# Side-chain replacements in a minibinder against a MerR family transcriptional regulator

A long hydrophobic strip bordered by charged residues poses a double problem for a binder, which has to cover the nonpolar surface while accommodating the charges beside it. This site on a MerR family transcriptional regulator is such a strip: mostly helical, rich in leucine, and edged by acidic and basic side chains. The binder examined here was a 93-residue minibinder with three helices.

Target sequence: MSKIVVTQATVIGKTRALSAEELAHACDAEVEWVARLVEVGIVPARGRQPAEWRFYSLDLRRAREARRLERDMGAGLDAAALILDLCQEVRQLKARLRALGEPPA

Starting binder: DLRRRERRLERRIRALEREQDPDIEGLIDAVAREEDFNERAYRRAERRVRRGVDRRNLEEIRRSLRLLRKELRIIQKVFKKLRKILKKFKKKQ

Predicted starting complex, target first:
């Protein structure tokens, strides 16, 4: 793979949308895998058709986490979706509790 | 909004029951340890309010704690259901 392809993927994560193909490439996966992420609801579908889907930095982060859970832990995508949602709820609660404990500025 | 998030987690749990034997006990235990931290932090905040140590607006803080307690209960219920499901997977093996 050329240096240009890797550089484009890195820059895309900051300022503009990724296509389904670009998201799949960033996760070492195929476009069909991205369609499964949308189906289970790990990332949202923003667009009328798969060819027009747009994904942003938060979607990339969640997709990479799902890929890690699938590859490294053997979790199916339904299990990965549950783990990601549960982690998000636990982390959000942690942030709210920390805000209650912080002194006023 | 909290009911919506609870129903979403319950949908995820039902979908998990249809999967063939995912080995996710270690992942569930890791998230549960993060939740133990939240439970301890909640109890510390509750004690501070009861003792009057925090001089901020006590009514606003009490209101926030009531909402957070409801969220804690929902998450605890989800973990309880998950451990029952994981027990069933082990029993089948």
């Amino acid at each position: 793979m050329s240096k240009i392809v890797v550089t484009q993927a890195t820059v895309i994560g900051k300022t503009r949308a990724l296509s389904a193909e670009e998201l799949a490439h960033a996760c070492d996966a195929e476009v069909e895998w991205v369609a499964r992420l949308v189906e289970v609801g790990i990332v949202p579908a923003r667009g009328r058709q798969p060819a027009e889907w747009r994904f942003y930095s938060l979607d990339l982060r969640r997709a990479r986490e799902a890929r890690r859970l699938e590859r490294d832990m053997g979790a199916g995508l339904d299990a990965a979706a549950l783990i990601l949602d549960l982690c998000q709820e636990v982390r959000q609660l942690k942030a709210r509790l920390r805000a209650l404990g912080e002194p006023p500025a | 909004d909290l009911r919506r998030r609870e129903r979403r987690l319950e949908r995820r749990i039902r979908a998990l029951e249809r999967e063939q034997d995912p080995d996710i006990e270690g992942l569930i235990d890791a998230v549960a340890r993060e939740e133990d931290f939240n439970e301890r932090a909640y109890r510390r905040a509750e004690r501070r309010v009861r003792r009057g140590v925090d001089r901020r607006n006590l009514e606003e803080i009490r209101r926030s704690l009531r909402l957070l307690r409801k969220e804690l209960r929902i998450i605890q219920k989800v973990f309880k259901k998950l451990r029952k499901i994981l027990k069933k997977f082990k029993k089948k093996q």

All structures and binding changes described here were computed predictions, not measurements. Each mutant was built on, and compared with, the best design so far, called the template.

## N38A+R56D

Binder Asn38, on helix 2, hydrogen-bonded to the backbone of target Val90 and lay against Leu93, Lys94 and Leu97. Binder Arg56, in a loop, bonded to the backbone of target Leu100 and Glu102 and touched Pro104. According to the structural model, N38A+R56D greatly decreased predicted binding.

Ala38 reached only target Leu93, and Asp56 had no lasting partner. Both shorter side chains gave up hydrogen bonds and packing, so either could have caused the loss.

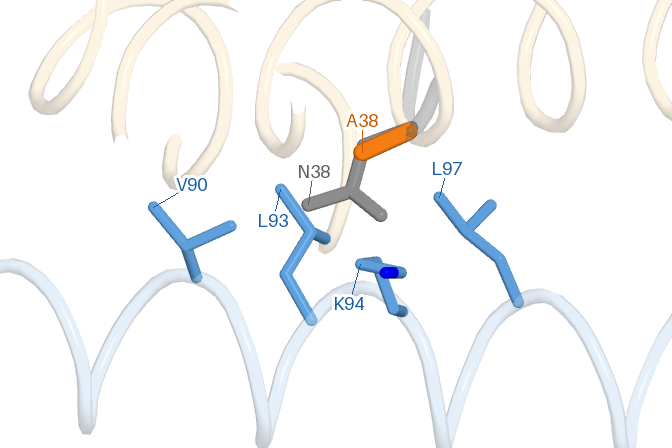
N38A near target Val90, Leu93, Lys94 and Leu97, with the old side chain gray, the new one orange and target residues blue. Each close-up shows one of several predicted models, with close polar atoms joined by dashes; the discussion ignores those that don't recur across predictions.

## V31L

Binder Val31, on helix 2, rested against target Leu86 and Cys87. In simulations of the complex, the V31L mutant was predicted to bind more favorably than the template.

Leu31 kept the same partners, while binder Phe79 gained contact with target Val90 and some packing elsewhere was lost. Leucine is one carbon larger and probably filled this hydrophobic stretch better. The mutant became the template.

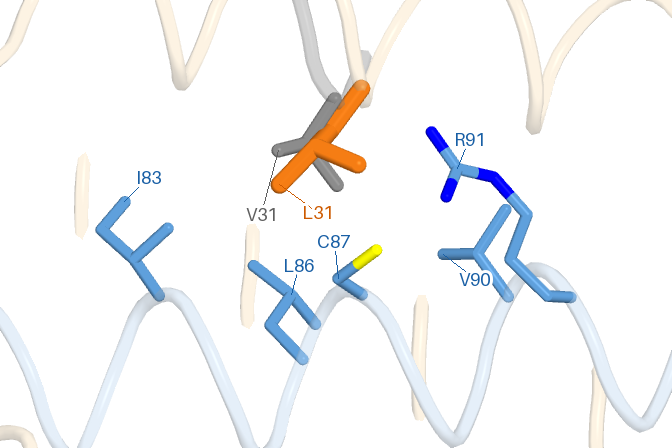
V31L beside target Ile83, Leu86, Cys87 and Val90.

## A41D

Binder Ala41, on helix 2, touched target Leu97. Once A41D was made, the binder was predicted to grip the target far more loosely.

The mutant could not be placed reliably on the target. A likely reason is that a carboxylate pressed against leucine sheds water without gaining a polar partner.

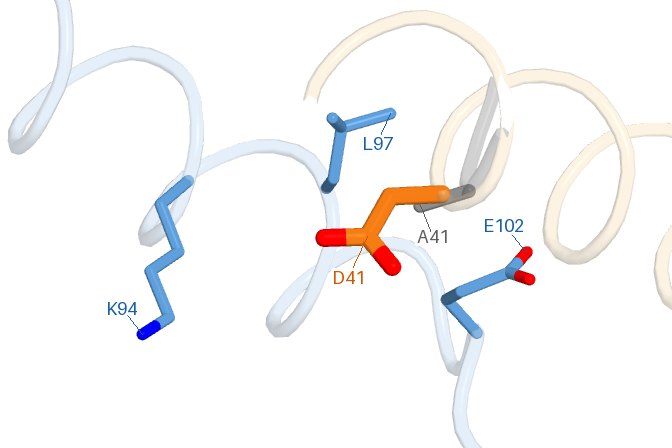
A41D laid onto the template's pose, near target Lys94, Leu97 and Glu102.

## L16F+D23S

Binder Leu16, on helix 1, contacted target Ala79 and Leu82, while binder Asp23, in the following loop, grazed target Met73. The model predicted that L16F+D23S increased binding.

Phe16 had the same neighbors as leucine, and Ser23 lightly brushed target Met73, Gly74 and Ala75. Binder Asp21 gained a hydrogen bond to the backbone of target Gly76. A broader hydrophobic side chain or a better-seated loop could explain the gain. Both replacements were carried forward.

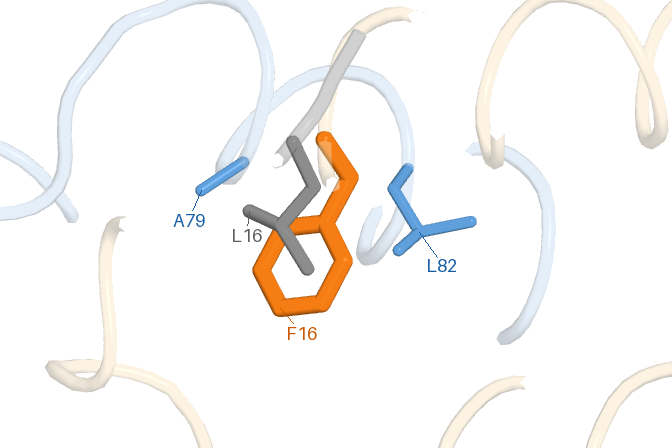
L16F against target Ala79 and Leu82.

## S23V+L31F+F79M

Binder Ser23 skimmed the target from Met73 to Ala75, and binder Leu31 met target Leu86 and Cys87. Binder Phe79, on helix 3, covered target Leu86 and Val90. In simulations, this mutant's computed binding was far less favorable than the template's.

Val23 made no stable contact, Phe31 added target Ile83, and Met79 scarcely reached target Leu86. Binder Asn38 also lost its hydrogen bond to the target backbone. Redistributing bulk may have disturbed the fit, although no single replacement could be blamed.

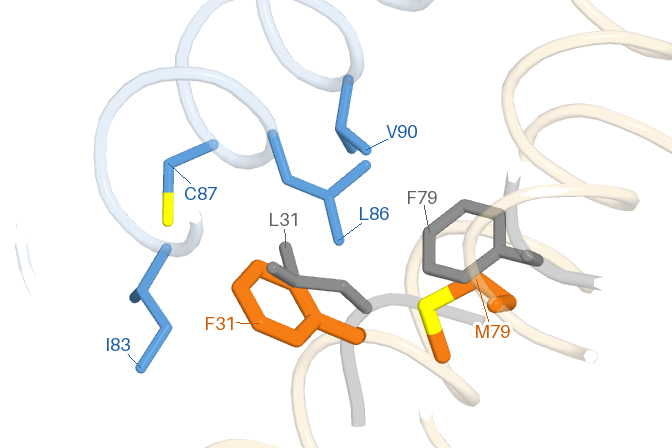
L31F and F79M around target Ile83, Leu86, Cys87 and Val90.

## R12F+D21T+E34Q

Binder Arg12, on helix 1, bonded to the backbone of target Val40 and Gly41, touched Ala81 and Leu82, and formed a salt bridge with Asp85. Binder Asp21 contacted target Gly76 and Ala79, and binder Glu34, on helix 2, paired with target Arg91. With these replacements, the predicted grip was far looser.

No dependable binding arrangement emerged. Each replacement removed a charged group that had a polar partner, and any of those losses might have mattered.

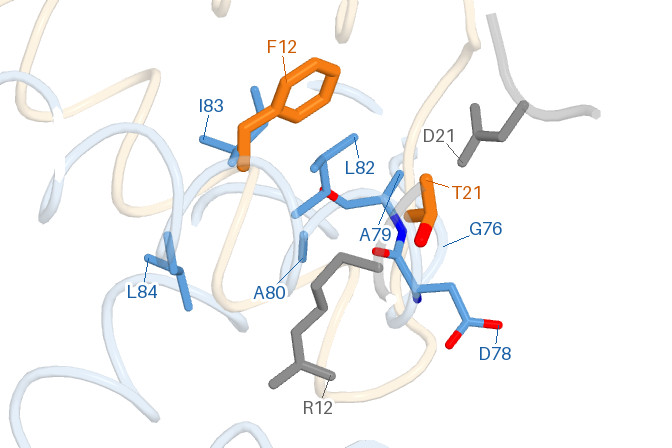
R12F and D21T laid onto the template's pose, near target Gly76, Asp78, Ala79 and Leu82.

## E19P

Binder Glu19, late in helix 1, hydrogen-bonded to the backbone of target Ala79 and lay against Gly76 and the similarly charged Asp78. According to the model, E19P sharply decreased predicted binding.

Pro19 held no steady contact, and the neighboring binder loop shifted its contacts. Proline lacks a backbone amide hydrogen and may have distorted the end of the helix, outweighing any relief from charge repulsion.

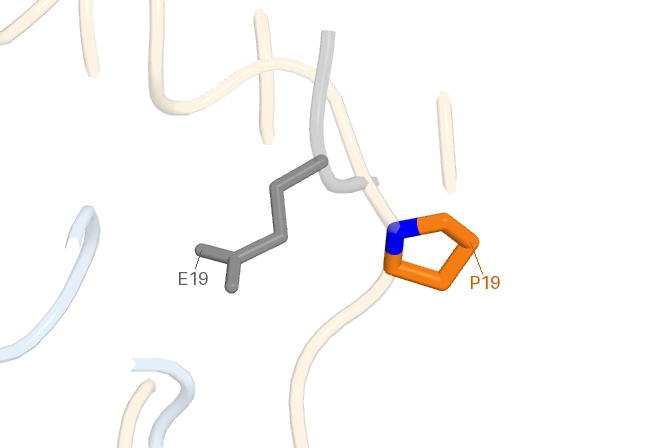
E19P, with the old binder laid onto the new pose and no target residue close enough to draw.

## E34I+Y42F+R56Y

Binder Glu34 formed a salt bridge with target Arg91, and binder Tyr42, on helix 2, leaned on target Leu97. Binder Arg56 had no regular partner in this template. The simulated mutant was predicted to bind far less favorably.

Its position on the target was uncertain. Losing the glutamate was a plausible cause, but its effect could not be separated from those of the aromatic replacements.

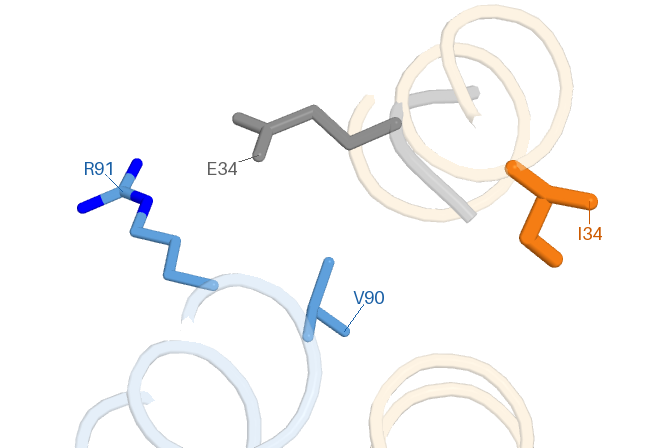
E34I laid onto the template's pose, beside target Val90 and Arg91.

## D21H+L27I+E34Y

Binder Asp21 bonded to the backbone of target Gly76 and touched Ala79. On helix 2, binder Leu27 lay against target Met73 and Ile83, and binder Glu34 paired with target Arg91. Once all three were replaced, the binder was expected to hold the target far more weakly.

The model gave no trustworthy complex. Lost polar contacts may have contributed, as may isoleucine's branching close to the backbone.

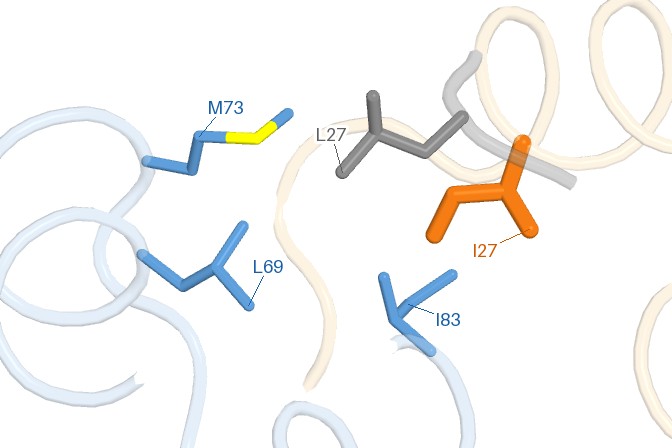
L27I laid onto the template's pose, near target Leu69, Met73 and Ile83.

## R5F+L67S+F79E

Binder Arg5, on helix 1, formed a salt bridge with target Glu89, close to target Arg96. On helix 3, binder Leu67 had no consistent contact, while binder Phe79 covered target Leu86 and Val90. In the model, R5F+L67S+F79E greatly reduced computed binding.

Phe5 touched target Glu89 without pairing with its charge, Ser67 hydrogen-bonded to target Arg96, and Glu79 had no stable partner. The new bond probably could not make up for the lost salt bridge and hydrophobic cover.

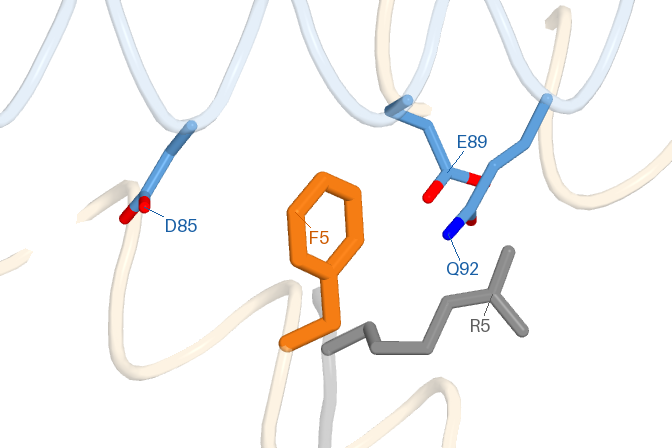
R5F near target Asp85, Glu89 and Gln92.

## R8T+R12K+E19K

On helix 1, binder Arg8 and Arg12 both formed salt bridges with target Asp85, and Arg12 also bonded to the backbone of target Val40 and Gly41. Binder Glu19 bonded to the backbone of target Ala79 and sat beside Asp78. In simulations, this mutant was predicted to bind more favorably than the template.

Thr8 only grazed target Asp85, while Lys12 retained that salt bridge and the bond to target Gly41. Lys19 formed a new salt bridge with target Asp78. Turning repulsion into attraction was a likely benefit, although E19K was never tested alone. All three replacements entered the template.

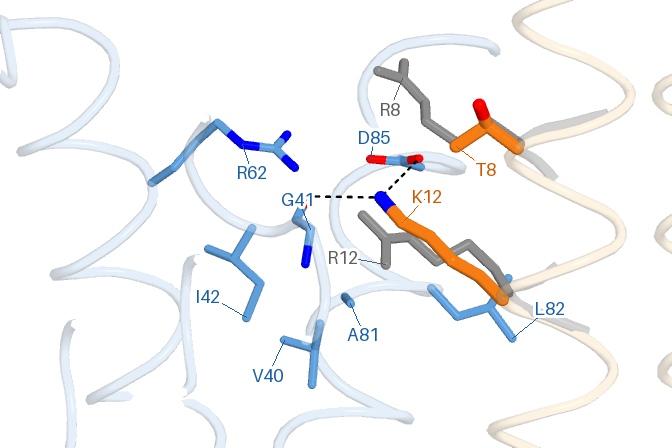
R12K and R8T near target Val40, Gly41, Arg62 and Asp85.

## S23Y+L72W

Binder Ser23 rested on target Ala75, and binder Leu72, on helix 3, met target Leu93. With S23Y+L72W, the binder was predicted to grip far more loosely.

No reliable placement was found. Both replacements added large rings where smaller side chains already reached the target, so crowding at either position was plausible.

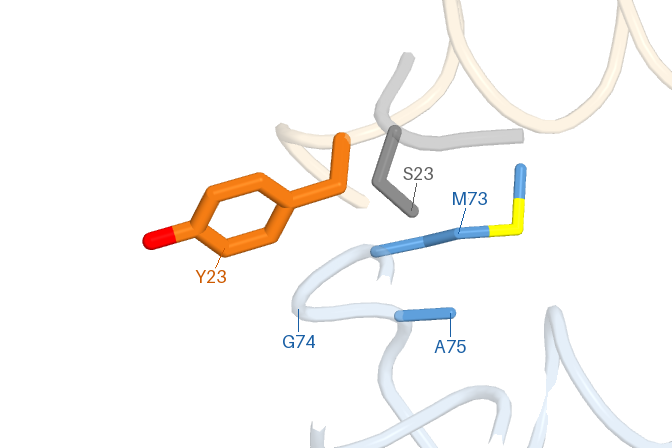
S23Y beside target Met73, Gly74 and Ala75.

## K12R+F16L+E35Y

Binder Lys12 engaged target Gly41, Ala81, Leu82 and Asp85, and binder Phe16 covered target Ala79 and Leu82. Binder Glu35, on helix 2, brushed target Val90 and Leu93. According to the model, K12R+F16L+E35Y decreased predicted binding.

Arg12 kept the salt bridge and bonded to target Val40 and Gly41, while Tyr35 hardly reached target Leu93. Leu16 lost target Leu82, and binder Leu31 lost target Ile83 and Leu86. Thinner hydrophobic packing probably mattered, though the responsible replacement remained unclear.

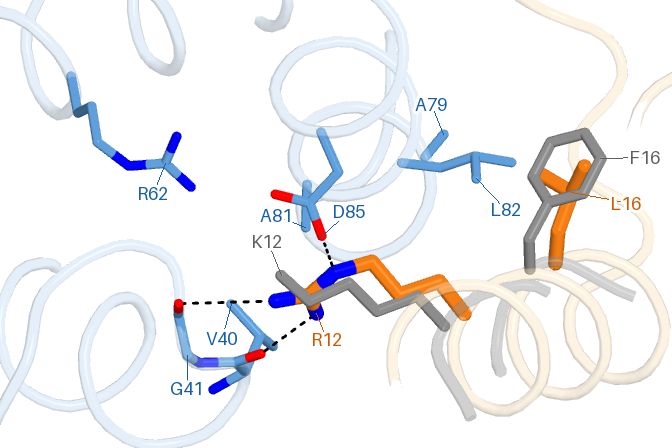
K12R and F16L near target Gly41, Ala79, Leu82 and Asp85.

## E35Y+N38L+E71F

Binder Glu35 lightly touched target Val90 and Leu93, while binder Asn38 bonded to the backbone of target Val90 and met Lys94 and Leu97. Binder Glu71, on helix 3, touched target Leu93 and paired with Arg96, close to Glu89. The simulated mutant was predicted to bind about as favorably as the template.

Tyr35 remained peripheral, Leu38 lay against target Leu93, Lys94 and Leu97, and Phe71 kept target Leu93. New salt bridges, from binder Glu34 to target Lys94 and binder Arg44 to target Glu102, may have offset the lost polar contacts. The template was retained.

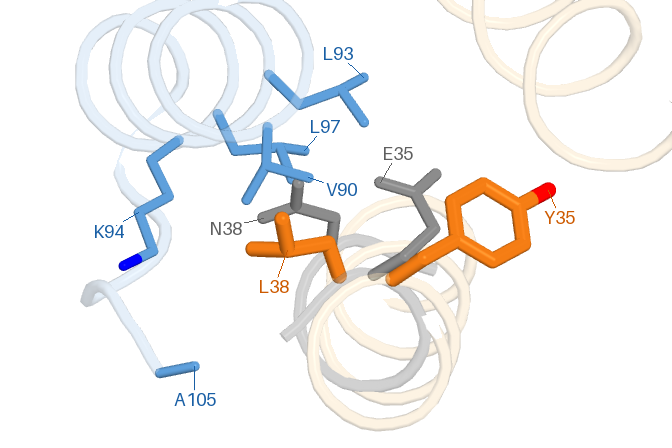
N38L and E35Y near target Val90, Leu93, Lys94 and Leu97.

## N38F

Binder Asn38, which bonded to target Val90 and touched Lys94 and Leu97, was next replaced alone. Once N38F was made, the predicted grip was about as tight as the template's.

Phe38 spread across target Val90, Leu93, Lys94 and Leu97. Added packing apparently compensated for the missing hydrogen bond. The replacement was not carried forward.

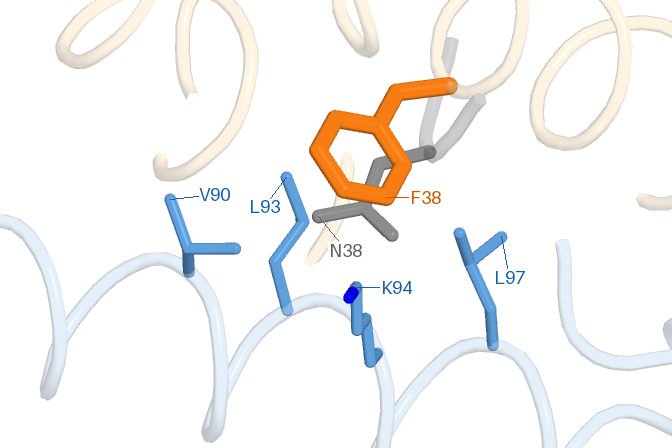
N38F against target Val90, Leu93, Lys94 and Leu97.

## E34V

In this template, binder Glu34 made only glancing contact with target Val90. The model predicted that E34V greatly decreased binding.

The mutant had no well-defined position on the target, a result the old contact did not explain. Valine's low helix propensity or the loss of negative charge near target Arg91 and Lys94 might have been responsible. The charge explanation would also fit the earlier mutants carrying glutamine, isoleucine or tyrosine here.

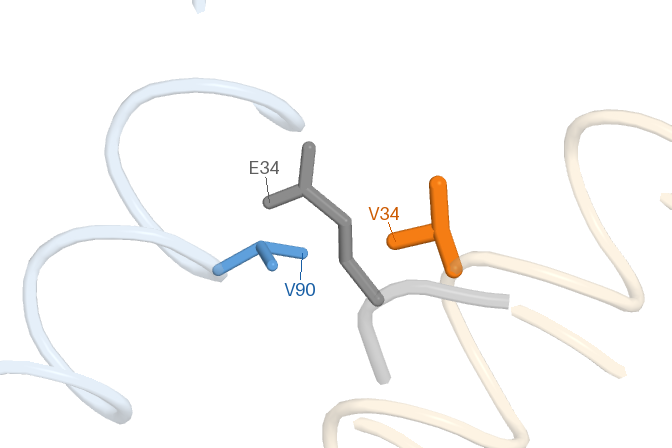
E34V laid onto the template's pose, beside target Val90.

## S23G+N38L

Binder Ser23 contacted target Ala75, and binder Asn38 engaged target Val90, Lys94 and Leu97. In simulations, the S23G+N38L mutant's computed binding was far less favorable than the template's.

Gly23 skimmed target Met73 and Gly74, Leu38 met target Val90 and Leu93, and binder Leu31 and Tyr42 lost packing. Because Leu38 had been tolerated in another combination, a loop loosened by glycine was the likelier cause, though this remained an inference.

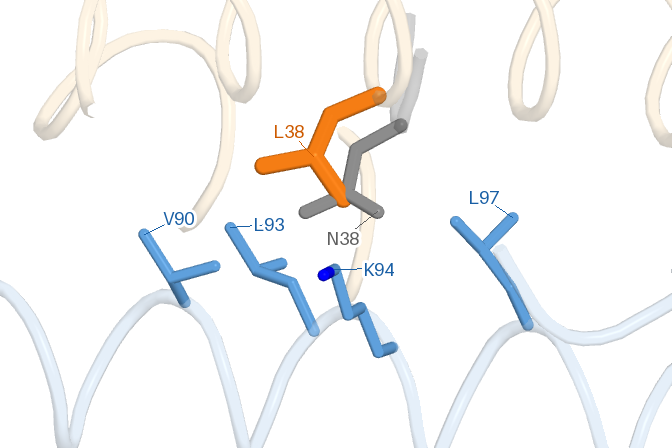
N38L near target Val90, Leu93, Lys94 and Leu97.

## V31L+L16F+D23S+R8T+R12K+E19K

The best design overall was the template that combined these six replacements. It was predicted to bind far better than the starting binder, and its interface was modelled with confidence.

Final binder: DLRRRERTLERKIRAFERKQDPSIEGLIDALAREEDFNERAYRRAERRVRRGVDRRNLEEIRRSLRLLRKELRIIQKVFKKLRKILKKFKKKQ

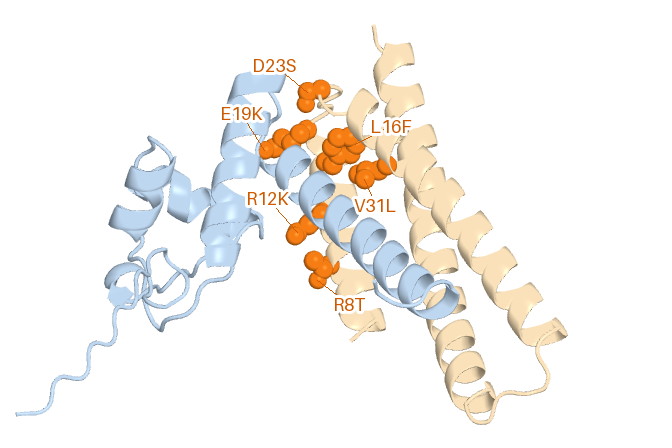
The whole final complex, with the target pale blue, the binder pale orange and side chains that differ from the start as orange spheres.

## What this target wants from a binder

The predictions favored positive charges along binder helix 1, with Arg5, Lys12 and Lys19 facing target Glu89, Asp85 and Asp78, respectively. They also favored continuous hydrophobic cover: binder Phe16 on target Ala79 and Leu82, binder Leu27 on target Met73 and Ile83, and binder Leu31 and Phe79 on the target stretch from Ile83 to Val90. Binder Ala41, Tyr42, Leu68 and Leu72 extended that cover to target Leu93 and Leu97.

In the binder loop, the preferred designs had Asp21 bonding to the target backbone and a small serine at position 23. Binder position 38 accepted either a hydrogen-bonding asparagine or a bulky phenylalanine. Glutamate was favored at binder position 34, despite its modest final contact.

The clearest things to avoid in the binder, each tested alone, were proline at 19, valine at 34 and aspartate at 41. With less certainty, since other replacements came with them, the predictions also disfavored glycine, valine or tyrosine at 23, tryptophan at 72, and methionine or glutamate at 79.